A surface of loops and helices crowded with acidic and basic side chains is hard to grip, because a binder must compete with water for charged groups and find something to pack against between them. That was the problem posed by this site on a bacterial DUF5655 domain-containing protein, and the binder was a nanobody. All structures here were computed, and each outcome reflects how a structure prediction model rated the interface, with nothing measured.

Target sequence: MDQNTLFFFNQKPEAIPLYEAFERRLLAELEGVIIQPQKSQITLKNRRVFGAVSFLAARKAKDRPDPYITITLGLNRREGSPRIDQASEPYPGRWTHHLVIGSVEEIDGELMAWVREAFEFAAAKR

Starting nanobody: QVQLVESGGGLAQAGGSLRLSCAASGRTSSIYAMAWFRQPPGKEREFVAAGRRSSDSTYYADSVKGRFTISRDNAKNTVYLQMNSLKPEDTAVYYCAASTKSFSSKAKFFQYWGQGTQVTVSS

Numbering runs sequentially along each chain and follows no antibody scheme. Each design altered the baseline, meaning the best binder so far. The first baseline was the starting nanobody, which the model could not place with confidence.

## Design 1

Changing the binder's CDR3 residues Lys101 to Asp and Phe103 to Leu weakened the modelled interaction. Neither version had a reliable pose, so contacts could not explain why.

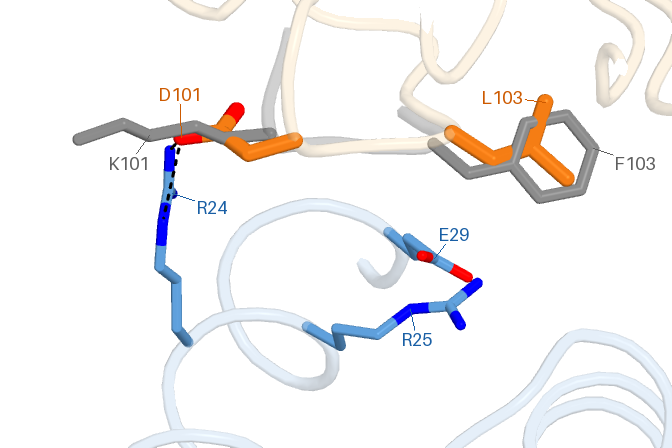
Lys101 to Asp and Phe103 to Leu near target Arg24, Arg25 and Glu29, with the old binder laid onto the new pose (old side chains gray, new orange, target blue). Dashes in these pictures mark polar contacts in a single prediction; the text goes by what most predictions agree on, which may be fewer bonds.

## Design 2

With Phe109 changed to Trp in CDR3, the nanobody came out behind in the prediction. Its placement remained uncertain with the larger ring.

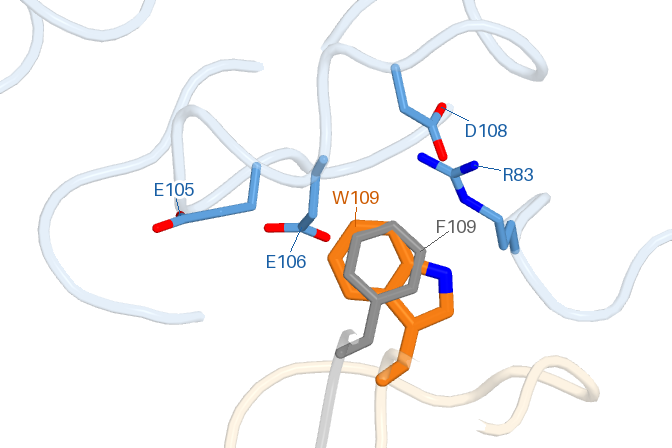
Phe109 to Trp, with target Arg83, Glu105, Glu106 and Asp108.

## Design 3

Phe103 to Trp made the nanobody less likely to bind, by the model. Again there were no trustworthy contacts to interpret.

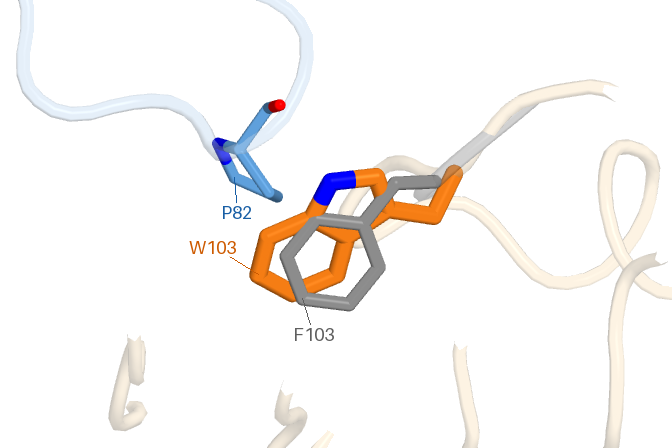
Phe103 to Trp beside target Pro82.

## Design 4

Tyr59 to Trp in CDR2, together with Lys101 to Asn, gave a weaker modelled interaction. The pose stayed unresolved, and the starting sequence remained the baseline.

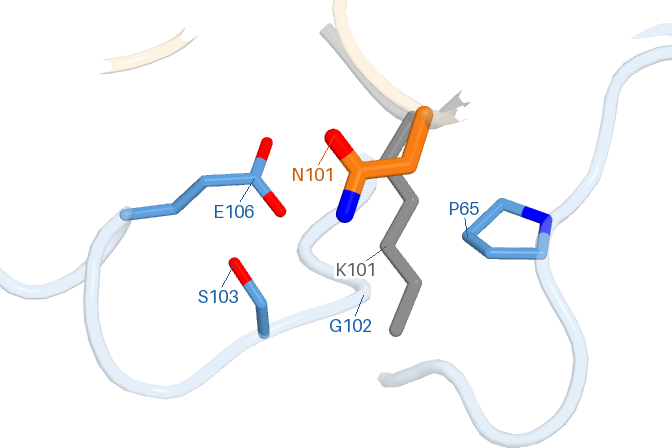
Lys101 to Asn, with target Pro65, Gly102, Ser103 and Glu106.

## Design 5

Tyr32 to Phe, in CDR1, came out ahead in the prediction and became the baseline. A confident pose appeared, with the ring against target Arg59 and Asp63. Phe lacks only Tyr's hydroxyl, so that polar group may have been awkward to accommodate here.

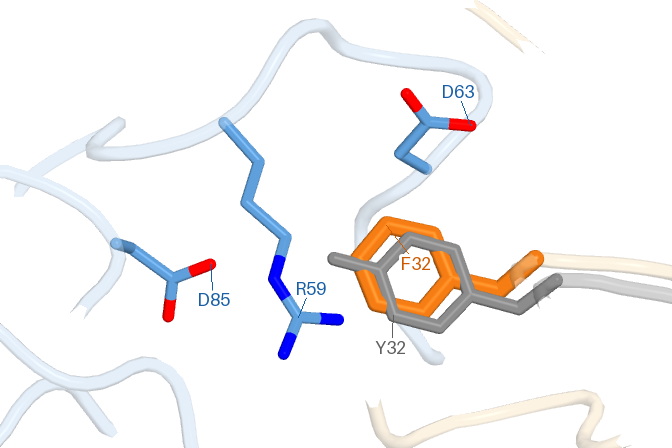
Tyr32 to Phe, with target Arg59, Asp63 and Asp85.

## Design 6

Phe109 to Leu left the nanobody far less likely to bind, by the model. The ring had rested on target Arg83 and Glu106, and with Leu no dependable pose remained. At this stage the interface apparently relied on that broad surface.

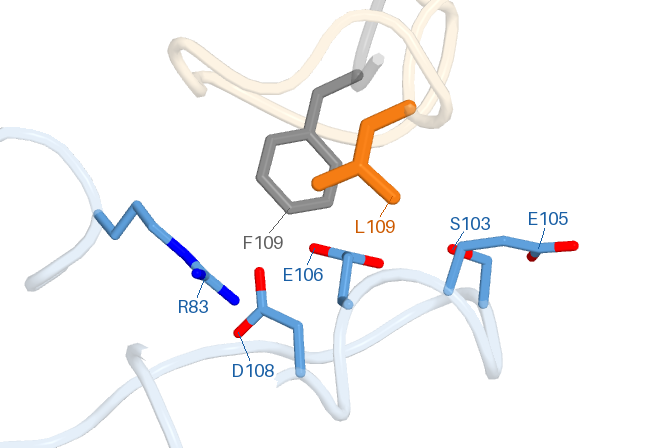
Phe109 to Leu, with target Arg83, Ser103, Glu105, Glu106 and Asp108.

## Design 7

The modelled interaction grew stronger with Lys101 to Arg, which was carried forward. The residue kept its backbone hydrogen bond to target Arg59, but traded packing and a hydrogen bond at target Gly102 for packing on Pro65 and Ser103. Arg's longer side chain and flat tip may have covered this patch better.

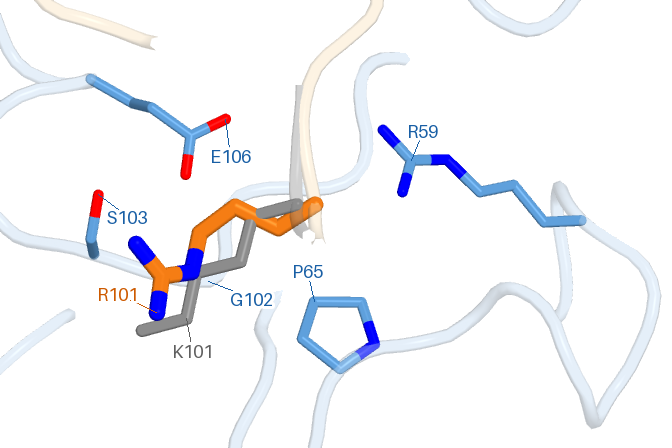
Lys101 to Arg, with target Arg59, Pro65, Gly102, Ser103 and Glu106.

## Design 8

Arg101 to Tyr moved the binder further ahead in the prediction and set a new baseline. Tyr preserved Arg's contacts and also lay against target Glu106, suggesting that packing mattered more here than positive charge. Binder Lys106 gained contact with target Glu110, while binder Ser102 lost its hydrogen bond to target Glu106.

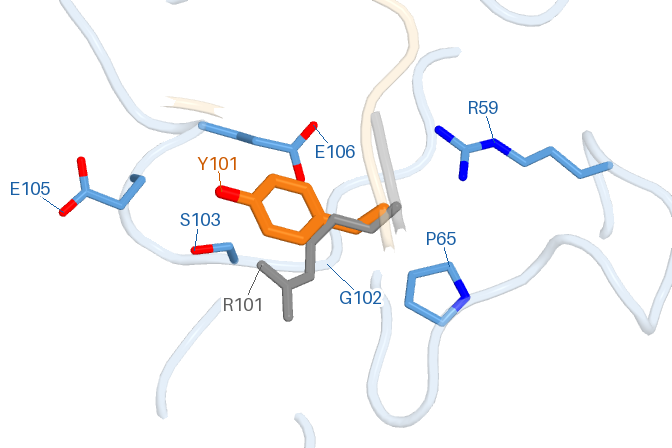
Arg101 to Tyr, with target Arg59, Pro65, Gly102, Ser103, Glu105 and Glu106.

## Design 9

Phe32 to Arg, Ser54 to Leu in CDR2 and Ser102 to Arg in CDR3 together weakened the modelled interaction sharply. The model could no longer place the binder. Arg32 may have been repelled by target Arg59, and Leu could not replace Ser54's hydrogen bond to target Asp63, but the effects were inseparable.

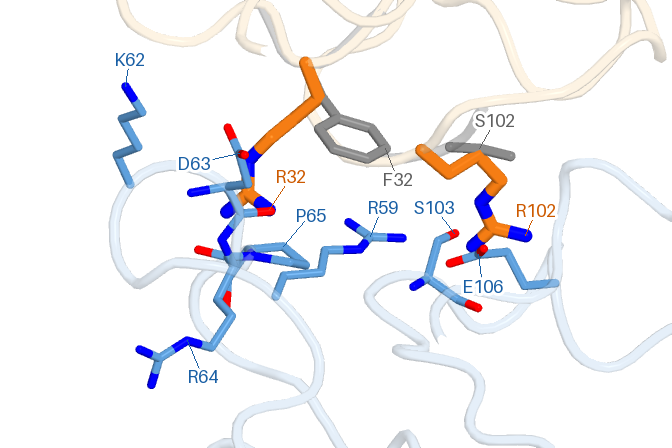
Phe32 to Arg and Ser102 to Arg, laid onto the earlier pose, with target residues including Arg59, Asp63 and Glu106.

## Design 10

Ile31 to Leu in CDR1, Ser54 to Arg and Tyr101 to Arg left the prediction about level, and the baseline stood. Position 31 made no lasting contact either way. Arg54 replaced the hydrogen bond to target Asp63 with a salt bridge, and Arg101 paired with target Glu105 and Glu106. These charge pairs brought no net gain, perhaps because they had to compete with water.

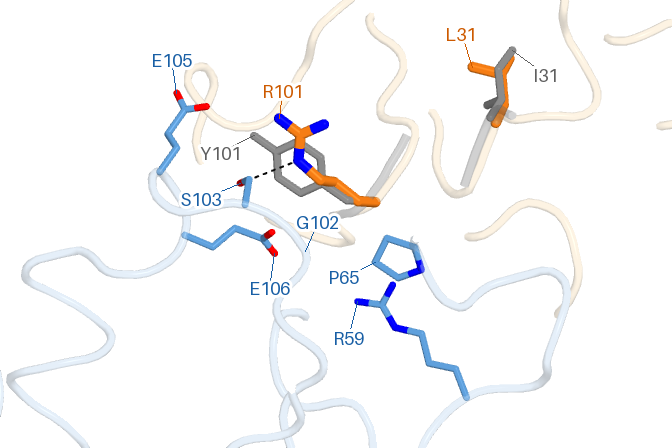
Tyr101 to Arg and Ile31 to Leu, with target residues including Arg59, Glu105 and Glu106.

## Design 11

A design combining Phe32 to Trp, Ser54 to Lys and, in CDR3, Lys108 to Arg fell far behind in the prediction. No credible pose survived, and binder Lys108's salt bridge to target Asp108 went with it. Trp may have been too bulky for Phe32's place, though it was never tested alone.

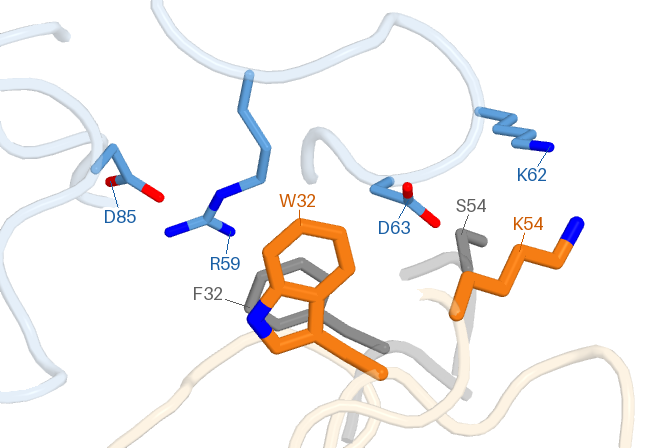
Phe32 to Trp and Ser54 to Lys, with target Arg59, Lys62, Asp63 and Asp85.

## Design 12

Ser102 to Val with Phe103 to Ala made binding more likely, by the model, and both were kept. Val102 only grazed the target, much as Ser had. Ala103 retained Phe's packing on target Pro82 and its backbone hydrogen bond with Arg83, so neither required a ring.

Binder Arg52 now hydrogen-bonded to the backbone of target Pro82 and Ile84, possibly because the smaller residue let the loop sit closer. Binder Tyr101 left target Pro65, and binder Lys106 lost its salt bridge to target Asp108.

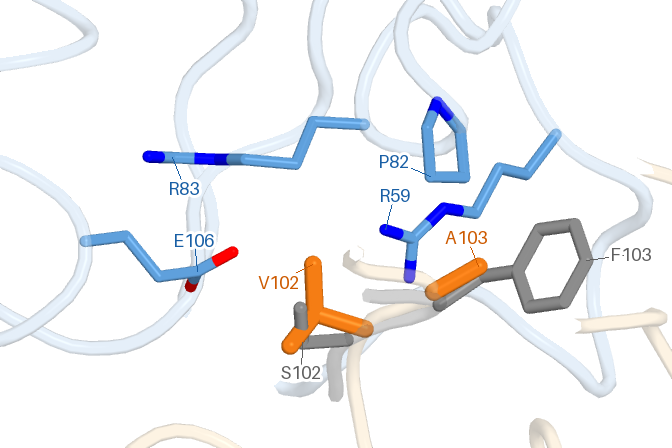
Phe103 to Ala and Ser102 to Val, with target Arg59, Pro82, Arg83 and Glu106.

## Design 13

The modelled interaction became much weaker with Phe32 to Tyr, Tyr101 to Gly and Ala103 to Leu. Positions 32 and 103 held their contacts, but Gly101 kept only the backbone bond to target Arg59, giving up Tyr's hydrogen bond to Glu105 and packing on Glu106. Binder Arg52 also lost its bonds to the target backbone. Either loss could have contributed.

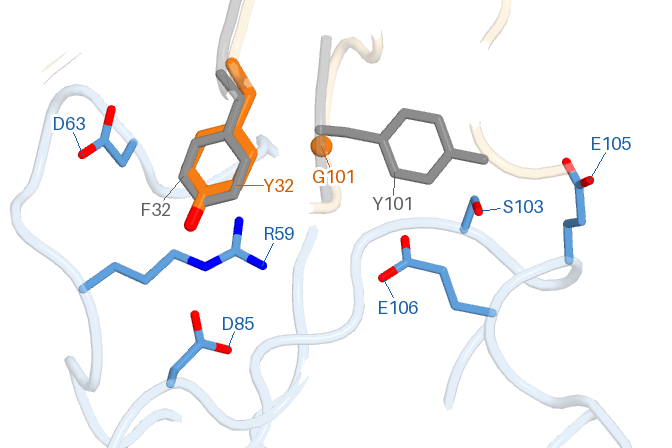
Phe32 to Tyr and Tyr101 to Gly, with target residues including Arg59, Asp63, Glu105 and Glu106.

## Design 14

Phe32 to Ala, Tyr59 to Phe and Tyr101 to Phe made the nanobody much less likely to bind, by the model. Its placement became uncertain again. Removing the ring that lay on target Arg59 and Asp63 was a plausible cause, but both tyrosines lost their hydroxyls at the same time.

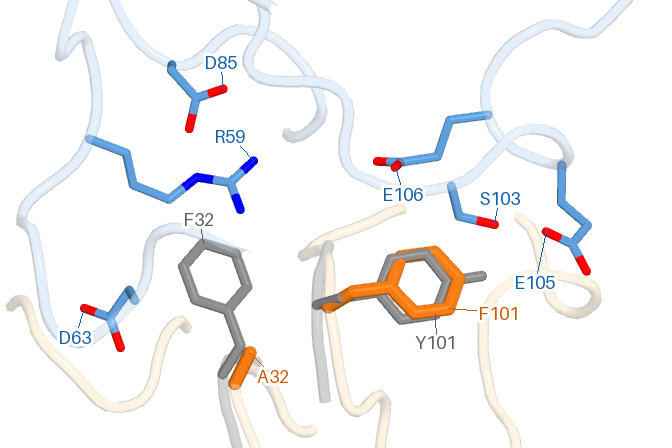
Tyr101 to Phe and Phe32 to Ala, with target residues including Arg59, Asp63, Glu105 and Glu106.

## Design 15

Tyr59 to Trp, paired with Ser105 to Asp in CDR3, came out ahead in the prediction and became the baseline. Trp kept Tyr's packing on target Ser81 and Pro82 and added a hydrogen bond to the Gly80 backbone, which its ring NH can donate. Ser105 had only brushed target Pro82, whereas Asp105 sat near the like-charged target Glu110. Trp therefore seemed the likelier contributor.

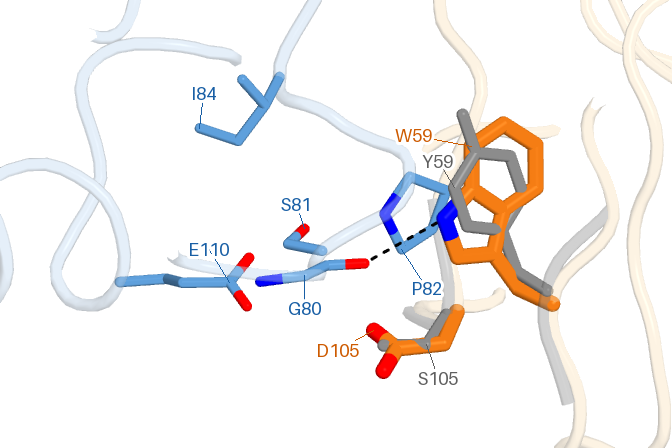
Tyr59 to Trp and Ser105 to Asp, with target Gly80, Ser81, Pro82, Ile84 and Glu110.

## Design 16

Lys108 to Arg and Phe109 to Leu left the modelled interaction essentially unchanged, and were not adopted here. Arg108 kept the salt bridge to target Asp108 and added a hydrogen bond to the target's Glu105 backbone, but approached the positive Arg83. Leu109 covered target Arg83, Glu105 and Glu106 as Phe had. Unlike in design 6, Leu was tolerated, perhaps because other contacts now held the pose.

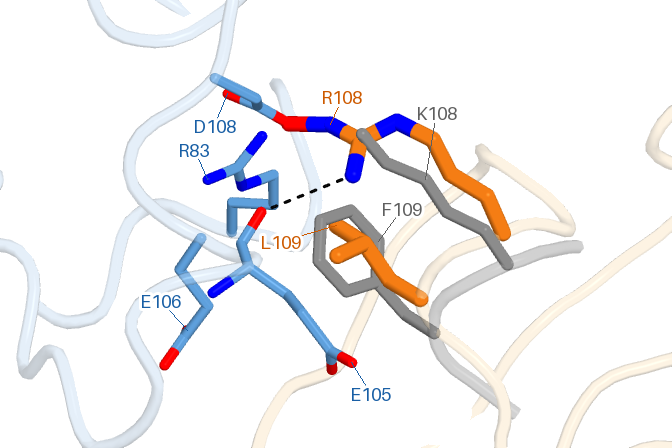
Phe109 to Leu and Lys108 to Arg, with target Arg83, Glu105, Glu106 and Asp108.

## Design 17

Ser55 to Asp in CDR2, along with Lys108 to Arg and Phe109 to Leu, strengthened the modelled interaction, and all were carried forward. Only Asp55 distinguished this from design 16, yet like Ser it had no stable target contact.

It may have acted by repositioning its loop. Binder Arg53 gained a salt bridge to target Asp63 and a hydrogen bond to the Lys62 backbone, and binder Ser54 settled against Asp63. Binder Arg52 moved away from the like-charged target Arg59, though it lost a salt bridge to Asp85.

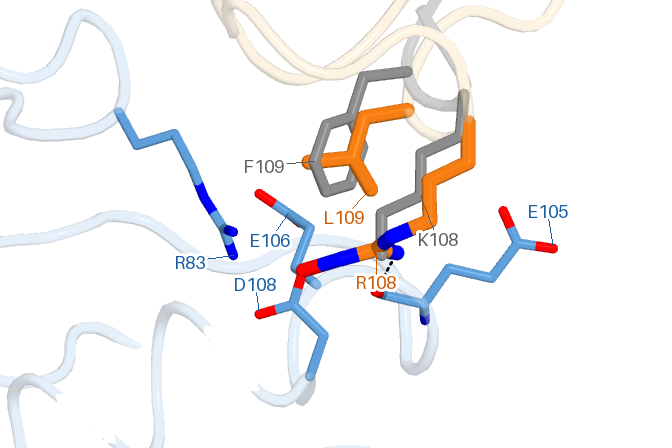
Phe109 to Leu and Lys108 to Arg in this design, with target Arg83, Glu105, Glu106 and Asp108.

## Design 18

Val102 to Thr put the binder far behind in the prediction. Val had by now come to pack on target Arg83 and Glu106, while Thr made no consistent contact. The pose shifted, breaking the backbone bond between binder Ala103 and target Arg83. Thr swaps one methyl for a hydroxyl, suggesting that this spot favored a nonpolar surface.

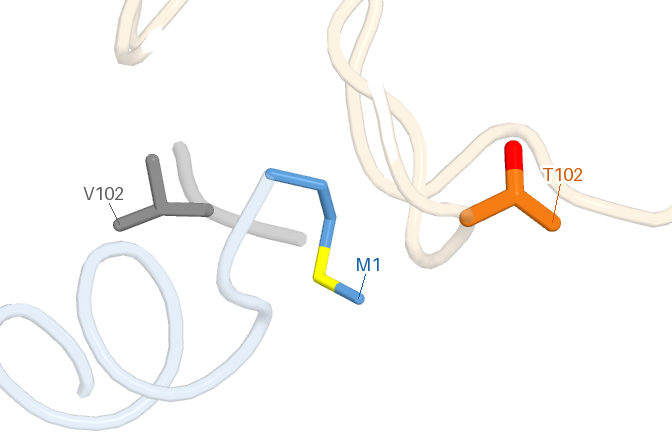
Val102 to Thr, with the old binder laid onto the new pose and target Met1 drawn.

## What the target favors

Design 17 was the best overall, with a confidently modelled interface and a prediction far ahead of the start.

Final nanobody: QVQLVESGGGLAQAGGSLRLSCAASGRTSSIFAMAWFRQPPGKEREFVAAGRRSDDSTWYADSVKGRFTISRDNAKNTVYLQMNSLKPEDTAVYYCAASTYVASDKARLFQYWGQGTQVTVSS

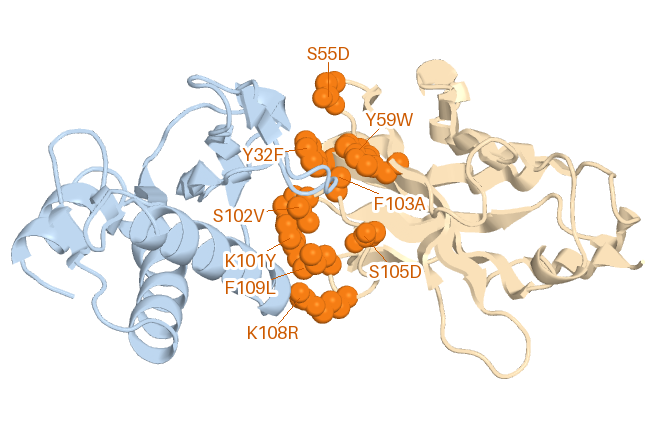
The final complex, with the target pale blue, the binder pale orange and side chains that differ from the start as orange spheres.

The predictions favored covering this charged site with rings and nonpolar side chains. On the binder, that meant Phe32 against target Arg59 and Asp63, Tyr101 across target Pro65, Ser103 and Glu106, and Val102 and Leu109 on target Arg83 and Glu106.

The target loop from Gly80 to Ile84 offered backbone hydrogen bonds, taken up by binder Arg52, Trp59 and Ala103, where a small side chain sufficed. Binder Arg53, Lys106 and Arg108 supplied positive partners for target Asp63, Glu110 and Asp108 respectively, and Asp55 appeared to help indirectly.

The predictions argued against a hydroxyl at binder position 32 or 102, and against shrinking Phe109 before the rest of the interface was established. Designs with Arg, Trp or Ala at 32, or Gly at 101, also fared badly, although always alongside other changes. Extra salt bridges did not by themselves guarantee stronger predicted binding.